Interviewer: The starting design is a 92-residue minibinder against a bacterial DinB-like domain-containing protein.

Target sequence: MSEAERLIDQFQRAHDGDPWHGSPITAILKGVTARQAAKPPPNGAHSIWELVLHATGWRNEVARRATGAPAQDPEQGDWPEVGDPTPERWKAALAALDASHARLVDVVRGMPDAKLLQPTNDPRNRELGTGVSYYELLHGIVQHDAYHAGQIAILKRVMGL

Starting binder: SEEEKKRKILREFYDKFKELVKEAMEKGLSKEELKKKVRELAKKQEEEAEKELKSEKIKKKALEILEWLKKQFLKAIENGHLNPDKPFKPIH

Here is the predicted structure of the unmutated complex.
Amino acid sequence: MSEAERLIDQFQRAHDGDPWHGSPITAILKGVTARQAAKPPPNGAHSIWELVLHATGWRNEVARRATGAPAQDPEQGDWPEVGDPTPERWKAALAALDASHARLVDVVRGMPDAKLLQPTNDPRNRELGTGVSYYELLHGIVQHDAYHAGQIAILKRVMGL
Amino acid sequence: SEEEKKRKILREFYDKFKELVKEAMEKGLSKEELKKKVRELAKKQEEEAEKELKSEKIKKKALEILEWLKKQFLKAIENGHLNPDKPFKPIH
Repeated sequence: MSEAERLIDQFQRAHDGDPWHGSPITAILKGVTARQAAKPPPNGAHSIWELVLHATGWRNEVARRATGAPAQDPEQGDWPEVGDPTPERWKAALAALDASHARLVDVVRGMPDAKLLQPTNDPRNRELGTGVSYYELLHGIVQHDAYHAGQIAILKRVMGL
Repeated sequence: SEEEKKRKILREFYDKFKELVKEAMEKGLSKEELKKKVRELAKKQEEEAEKELKSEKIKKKALEILEWLKKQFLKAIENGHLNPDKPFKPIH
């Protein structure tokens, strides 16, 4: 089994499979309505909807970096705005989250192990020698997903969901 | 070379940020105090790049990278990631 296949297994587990512990993010989001997702928590914490947009954006940026592109913030920003919190827009946000998973899988599929050991095309690598490899980046997005899935799960509990 | 000067300016920003994190941990500086010091440090490094770099292309690139690093350092502070040996996370 290649390292790319091991990474895809981890992506799948975190997204809609059977992760090491807890539930995958799609199971955690099941049954959350647009209104619930948009509800702002106290003290400036991010809503469920903001966390979904953030996770989607970073999956897409990581997928872009995995093609060799230079590091930047996600195209839609680090914390995109929710806008009007309609059920139609919530359904679209969930669909974009699914598409971001598929994009990660597609980009990583077939990457040779030697490529994964190479440094990403990040100024922190070229200029400072303090950046990361494709391997570290791609495992990092799995950890990022798990971190924010945990935040979503606790917000659901707080809301009585 | 101008590339070497650019890298030196960037490394100085990184090293001085590490020292600011150590100082913040020792003295118990608030997030806002540390962010202010980072912004002041970034301004100094930008002024150094303007002064020392003559190639407009290299200067523009240095300023873009300094702005990027400043944003990463400010994110690390906001998120409470205060490790002076590794001051920012690889994704962000």

How does it sit?

Designer: The structures and binding changes here are all computed predictions, not laboratory measurements. The binder's first and third helices meet the target around Pro123, Glu127 and Leu128, with the binder's Lys6 forming a salt bridge to Glu127. Further along the third helix, Lys75 pairs with the target's Asp73 and Asp78. The binder's tail ends in Ile91 and His92, which lie against the target's Trp58 and His144.

Interviewer: The first mutant changes arginine 7 to glutamate, leucine 10 to arginine and phenylalanine 88 to tryptophan. What happens?

Designer: Predicted affinity decreases, and the binder has no reliable placement. In the parent, Leu10 rests on the target's Glu127 and Phe88 on its Arg124, while Arg7 only grazes the surface. Charging one packing residue and enlarging another may spoil the fit. The starting design remains the parent.

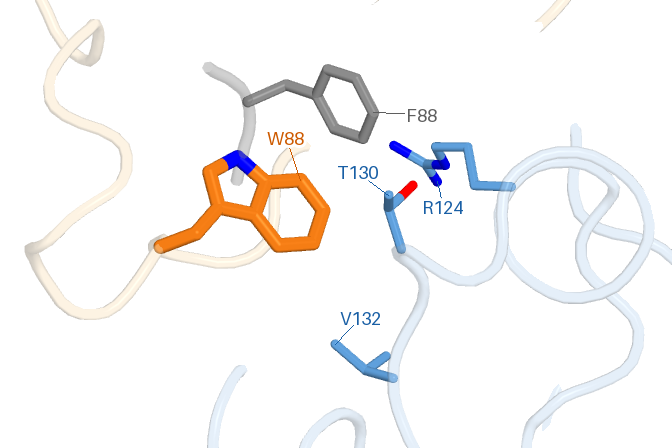
Phenylalanine 88 to tryptophan, overlaid on the parent's pose near the target's Arg124, Thr130 and Val132, with the old side chain gray, the new orange and target residues blue. The close-ups each come from a single predicted structure, whose polar contacts are dashed; a bond that most other predictions lack is treated as absent in the text.

Interviewer: What about tryptophan 68 to phenylalanine with phenylalanine 88 to aspartate?

Designer: That pair is predicted to be helpful and becomes the parent. In the third helix, Trp68 lies against the target's Ala71 and Gln72, whereas the smaller phenylalanine ring settles on its Pro123 and Arg124. Asp88 only brushes that arginine, but brings a complementary charge. Either swap could account for the gain.

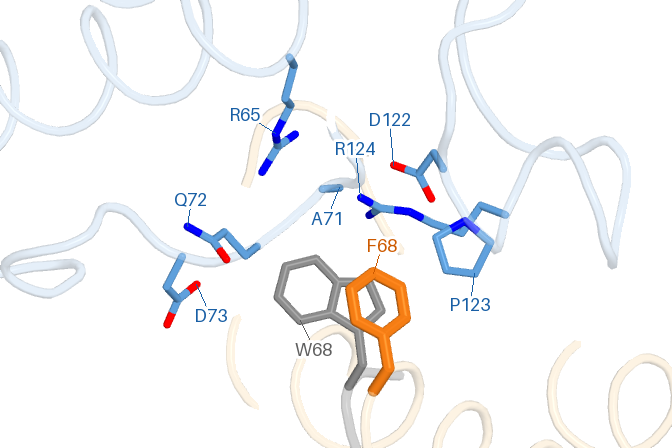
Tryptophan 68 to phenylalanine, with target residues including Ala71, Gln72, Pro123 and Arg124.

Interviewer: And lysine 6 to glutamine, leucine 69 to threonine and lysine 86 to glutamate?

Designer: They are predicted to weaken binding sharply, leaving the pose uncertain, so the parent stays. Glutamine cannot make Lys6's salt bridge to the target's Glu127. Threonine is shorter and more polar than Leu69, which packs against the target's Arg124 and Leu128. Lys86 has only glancing contacts, so I suspect the other two swaps.

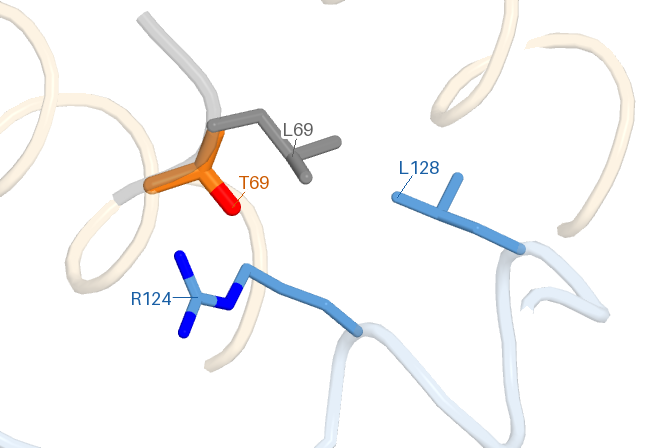
Leucine 69 to threonine, beside the target's Arg124 and Leu128.

Interviewer: How does leucine 69 to lysine fare with histidine 92 to glutamine?

Designer: The mutant is far inferior by the score and is dropped. No dependable pose emerges. Lysine puts a positive charge where leucine meets the target's Arg124, which could repel it. Glutamine removes the ring that rests on the target's Trp58 and hydrogen-bonds to its His144.

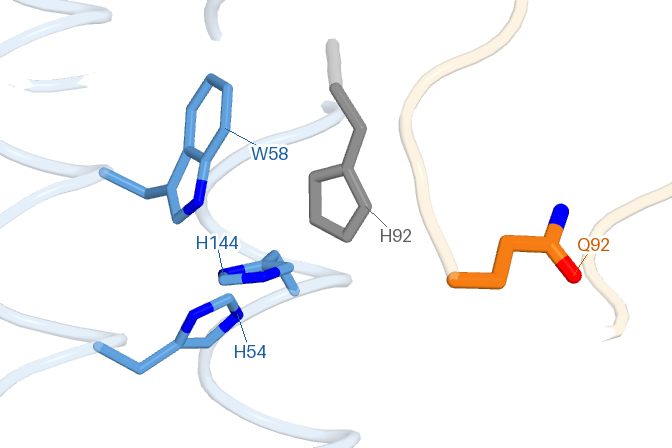
Histidine 92 to glutamine, overlaid on the parent's pose by the target's His54, Trp58 and His144.

Interviewer: Suppose we change phenylalanine 68 to glutamate and glutamine 72 to tyrosine.

Designer: Predicted affinity falls steeply, with no clear docking, and we keep the parent. Phe68 offers the target's Pro123 and Arg124 a flat, nonpolar face, which glutamate lacks despite its opposite charge to arginine. The binder's Gln72 just reaches Arg124, and a tyrosine might crowd that spot.

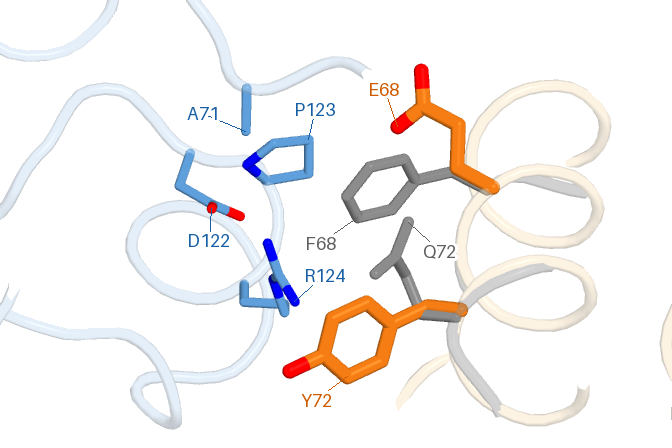
Phenylalanine 68 to glutamate and glutamine 72 to tyrosine, overlaid on the parent's pose near the target's Ala71 and Asp122 to Arg124.

Interviewer: What comes of lysine 6 to isoleucine, glutamine 72 to methionine and aspartate 88 to valine?

Designer: The set is predicted to be harmful and is not kept. Ile6 gives up the salt bridge to the target's Glu127, while Met72 and Val88 only skim its Arg124. The binder's Lys71 also loses a salt bridge with the target's Asp73. A new backbone hydrogen bond and extra packing by Phe68 apparently do not compensate.

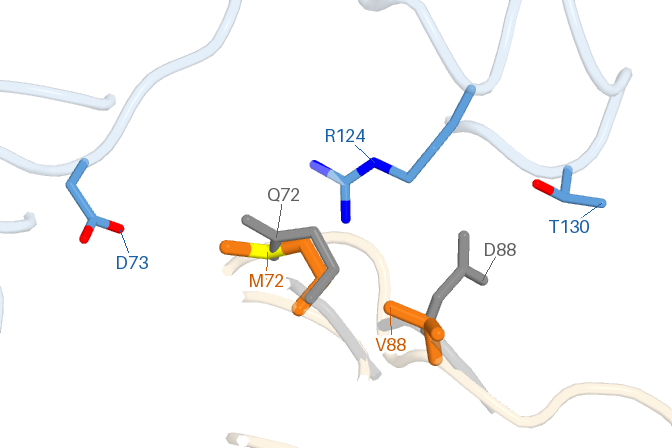
Glutamine 72 to methionine and aspartate 88 to valine, with the target's Asp73, Arg124 and Thr130.

Interviewer: Take lysine 71 to glutamate with glutamine 72 to tyrosine.

Designer: These are predicted to be strongly deleterious, and the parent stands. The pose is unresolved, but reversing the charge of the binder's Lys71 would replace attraction to the target's Asp73 with repulsion. Tyr72 has now appeared in two poorly scoring mutants, so it may share the blame.

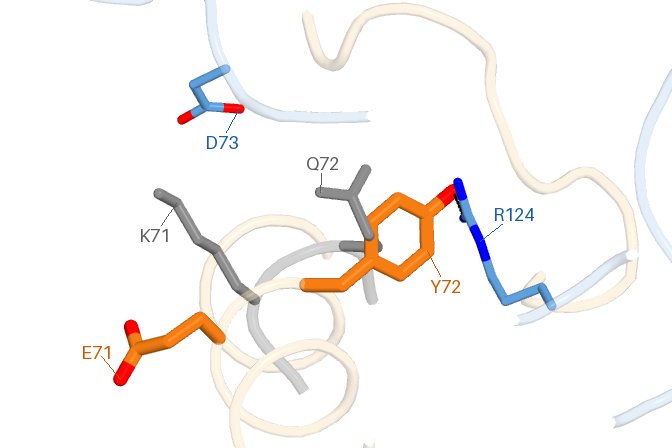
Glutamine 72 to tyrosine and lysine 71 to glutamate, near the target's Asp73 and Arg124.

Interviewer: What about lysine 6 to leucine, isoleucine 65 to threonine and leucine 69 to isoleucine?

Designer: A large decrease in predicted affinity rules them out, and the placement becomes unreliable. Besides removing Lys6's charge, they put a hydroxyl where Ile65 packs on the target's Pro123 and Glu127. Isoleucine keeps position 69 hydrophobic, but branches nearer the backbone and may fit the target's Leu128 less well.

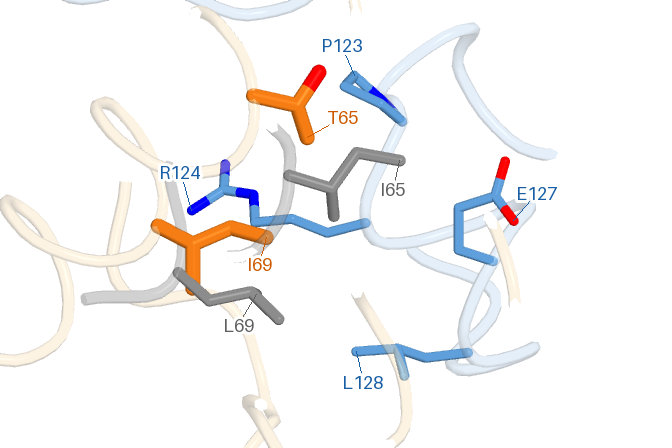
Isoleucine 65 to threonine and leucine 69 to isoleucine, by the target's Pro123, Arg124, Glu127 and Leu128.

Interviewer: And lysine 75 to glutamine, isoleucine 91 to phenylalanine and histidine 92 to glycine?

Designer: Together they are predicted to strengthen binding, giving a new parent. Phe91 keeps isoleucine's packing on the target's Val62, Gly140 and Ile141 and adds Trp58, Leu137 and His144, though a backbone bond to its Arg65 goes. The ring seems to fill this largely nonpolar pocket better. Gly92 gives up histidine's packing but hydrogen-bonds through its backbone to the target's His54 and His144.

Gln75 exchanges a salt bridge with the target's Asp73 for a hydrogen bond and packs on its Trp58 and Asp78. Nearby, the binder's Asn79 gains hydrogen bonds to the target's Asp78 and Trp79. No single swap can take the credit.

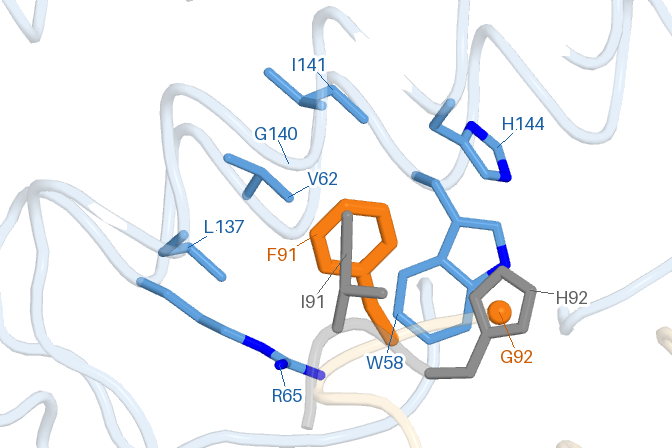
Isoleucine 91 to phenylalanine and histidine 92 to glycine, among target residues including Trp58, Val62, Leu137, Ile141 and His144.

Interviewer: How do isoleucine 65 to valine and glycine 80 to aspartate compare?

Designer: The mutant is superior by the score, and both swaps carry forward. Valine retains the packing on the target's Pro123 and Glu127, and loop position 80 has no persistent contact before or after. The binder's Asn79 gains some packing on the target's Trp79, but the contacts offer little explanation.

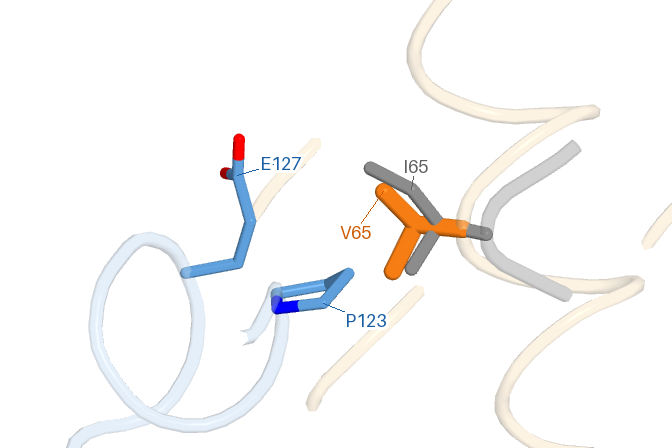
Isoleucine 65 to valine, beside the target's Pro123 and Glu127.

Interviewer: Consider arginine 11 to tyrosine, valine 65 to asparagine and phenylalanine 91 to asparagine.

Designer: That combination is predicted to be very harmful and is discarded, with no trustworthy pose. The parent's Arg11 hydrogen-bonds to the backbone of the target's Leu128, which tyrosine may not reproduce. The asparagines replace two hydrophobic contacts, and a small amide seems especially ill-suited to the pocket Phe91 occupies.

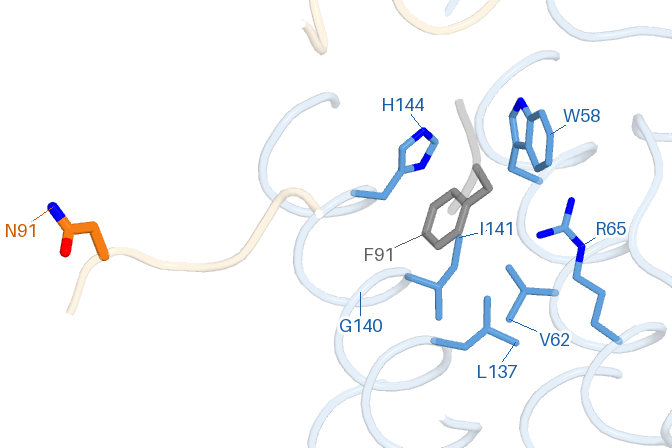
Phenylalanine 91 to asparagine, overlaid on the parent's pose among target residues including Trp58, Val62, Leu137 and Ile141.

Interviewer: What happens with arginine 7 to lysine and asparagine 79 to threonine?

Designer: Predicted affinity decreases greatly, so the parent is unchanged. Position 7 is marginal with either side chain. Thr79, however, loses asparagine's hydrogen bonds to the target's Asp78 and Trp79, and the binder's Gln75 loses its contacts too. That suggests the two amides support each other at the end of the third helix.

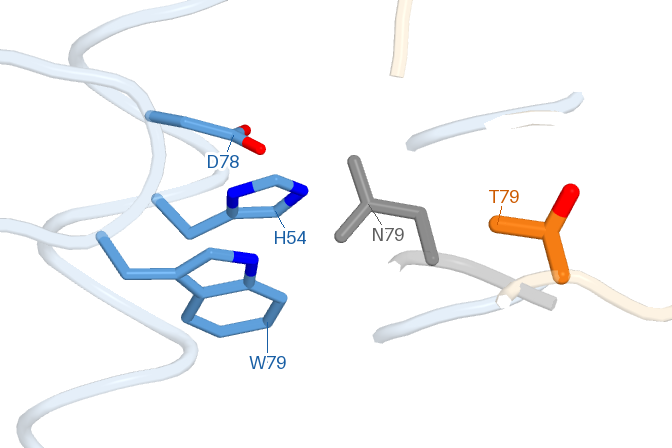
Asparagine 79 to threonine, with the target's His54, Asp78 and Trp79.

Interviewer: And lysine 61 to arginine, glutamine 72 to glycine and asparagine 79 to tyrosine?

Designer: This mutant is predicted to bind much more weakly and is set aside. Arg61 gains a salt bridge to the target's Glu127 but remains a positive charge beside its Arg126. Glycine removes Gln72's packing on the target's Arg124 and may loosen the helix. Tyr79 holds on to the target's Trp79 but loses Asp78, and the binder's Gln75 trades its former contacts for a hydrogen bond to Asp78.

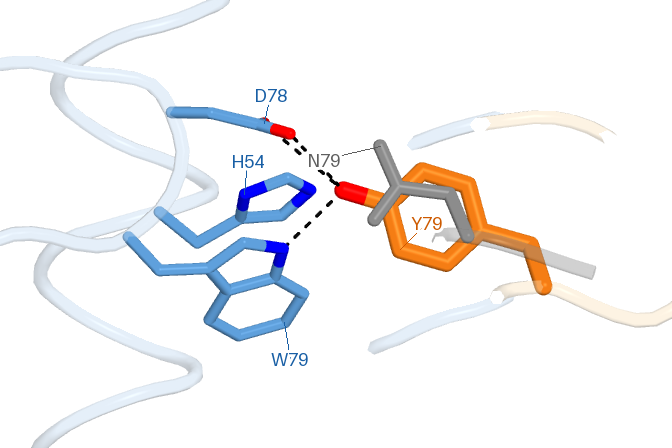
Asparagine 79 to tyrosine, with the target's His54, Asp78 and Trp79.

Interviewer: What of leucine 29 to tyrosine with lysine 61 to tyrosine?

Designer: The pair is predicted to be beneficial and becomes the parent. Lys61 sits near the like charge of the target's Arg126, whereas neutral Tyr61 hydrogen-bonds to both Arg126 and Glu127 and packs on the latter. The binder's Tyr14 gains packing on the target's Leu128, while Val65 loses Glu127. Position 29 makes no lasting target contact either way, so Tyr61 is the likelier cause.

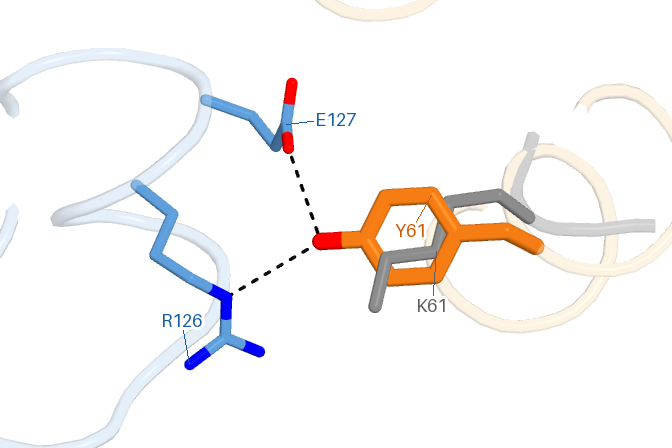
Lysine 61 to tyrosine, by the target's Arg126 and Glu127.

Interviewer: How about leucine 10 to arginine and leucine 69 to valine?

Designer: They are predicted to be highly deleterious, leaving no settled pose, and neither is kept. Arginine might seem a natural partner for the target's Glu127, yet both mutants carrying Arg10 score worse, perhaps because leucine's packing matters more. Valine may be too short to cover the target's Arg124 and Leu128 as Leu69 does.

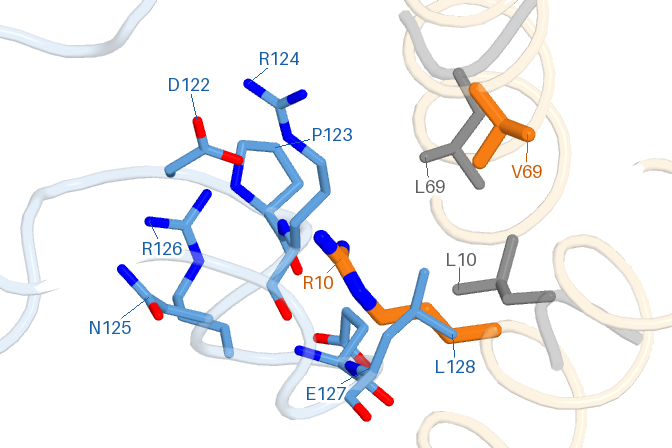
Leucine 10 to arginine and leucine 69 to valine, overlaid on the parent's pose along the target's Asp122 to Leu128.

Interviewer: Take lysine 6 to histidine with aspartate 88 to phenylalanine.

Designer: By the score it is markedly inferior, and the parent remains. His6 makes a hydrogen bond to the target's Glu127 in place of a salt bridge. Asp88 by now forms a salt bridge with the target's Arg124, and restoring phenylalanine leaves only packing. Losing both charge pairs plausibly loosens the interface, since the binder's Tyr61, Phe68 and Gln75 also shed contacts.

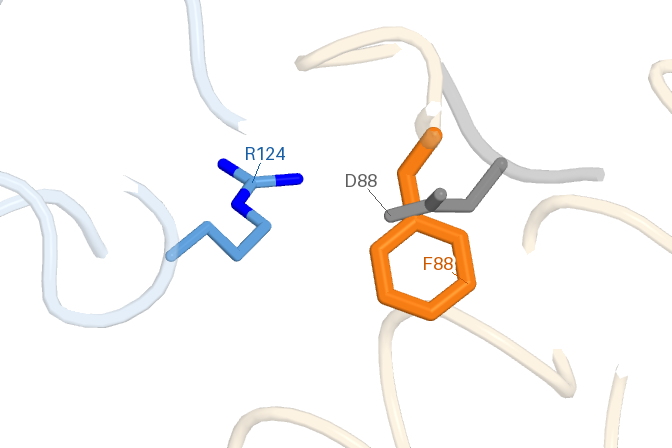
Aspartate 88 to phenylalanine, beside the target's Arg124.

Interviewer: What about phenylalanine 68 to glutamate with leucine 69 to aspartate?

Designer: Predicted affinity drops heavily, the docking is uncertain, and the swaps are rejected. The parent's Phe68 spans the target's Ala71, Asp122, Pro123 and Arg124, with Leu69 covering Arg124 and Leu128. Two acids would strip away that hydrophobic surface and bring negative charge near the target's Asp122.

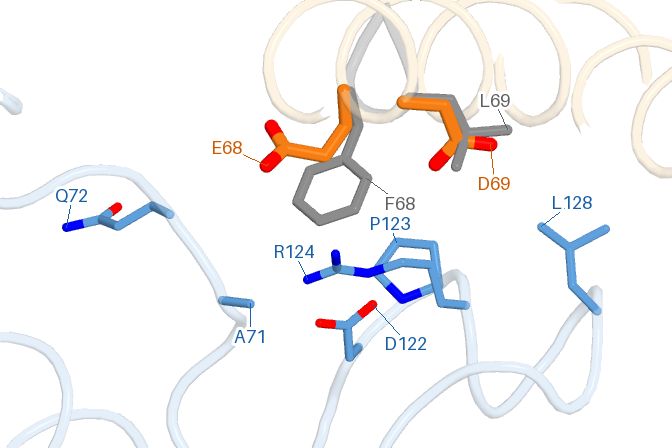
Phenylalanine 68 to glutamate and leucine 69 to aspartate, overlaid on the parent's pose near target residues including Asp122, Pro123, Arg124 and Leu128.

Interviewer: And aspartate 88 to tyrosine, lysine 89 to phenylalanine and phenylalanine 91 to proline?

Designer: These are predicted to weaken binding substantially, so the parent holds. Tyr88 forfeits the salt bridge to the target's Arg124. Phe89 packs on the target's Thr130 to Val132 but loses a backbone bond to Arg124, and the binder's Pro90 loses its backbone bonds too. Pro91 reaches only the target's Trp58 and His144, probably leaving much of the pocket empty.

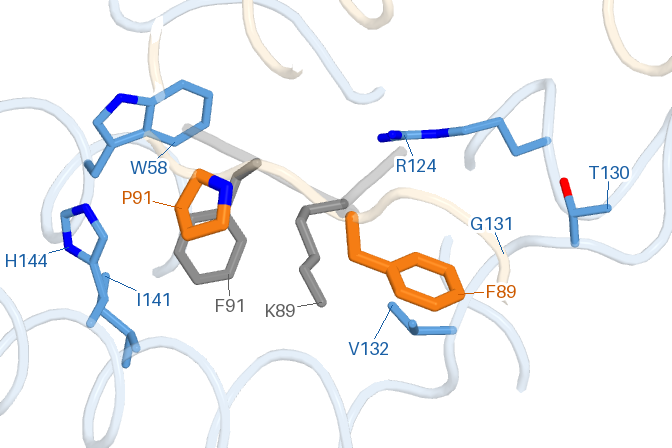
Phenylalanine 91 to proline and lysine 89 to phenylalanine, with target residues including Trp58, Arg124, Val132 and His144.

Interviewer: Which design comes out best overall?

Designer: The current parent, which is far superior to the start by the score and has a confidently predicted interface. It carries Tyr29, Tyr61, Val65, Phe68, Gln75, Asp80, Asp88, Phe91 and Gly92.

Final binder: SEEEKKRKILREFYDKFKELVKEAMEKGYSKEELKKKVRELAKKQEEEAEKELKSEKIKKYALEVLEFLKKQFLQAIENDHLNPDKPDKPFG

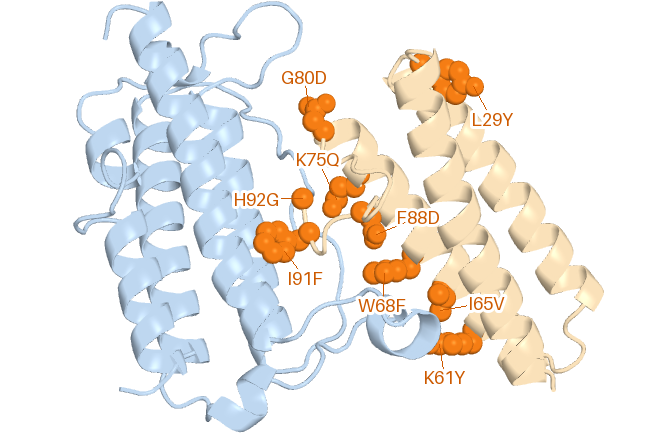
The whole final complex, with the target pale blue, the binder pale orange and side chains that differ from the start as orange spheres.

Interviewer: So what does this target want from a binder?

Designer: The swaps come in groups, so individual preferences are inferences. The predictions favor hydrophobic cover over the target's Pro123 to Leu128, supplied by Leu10, Val65, Phe68 and Leu69. They also favor a phenylalanine at binder position 91, in the pocket by the target's Trp58, followed by a glycine bonding through its backbone.

Around those, they favor matched polar partners: Lys6 for the target's Glu127, Asp88 for its Arg124, neutral Tyr61 by its Arg126, and the amides Gln75 and Asn79 near its Asp78 and Trp79. They argue against charged or polar replacements in the hydrophobic patches, against giving up those salt bridges, and against replacing Leu69, even with isoleucine or valine.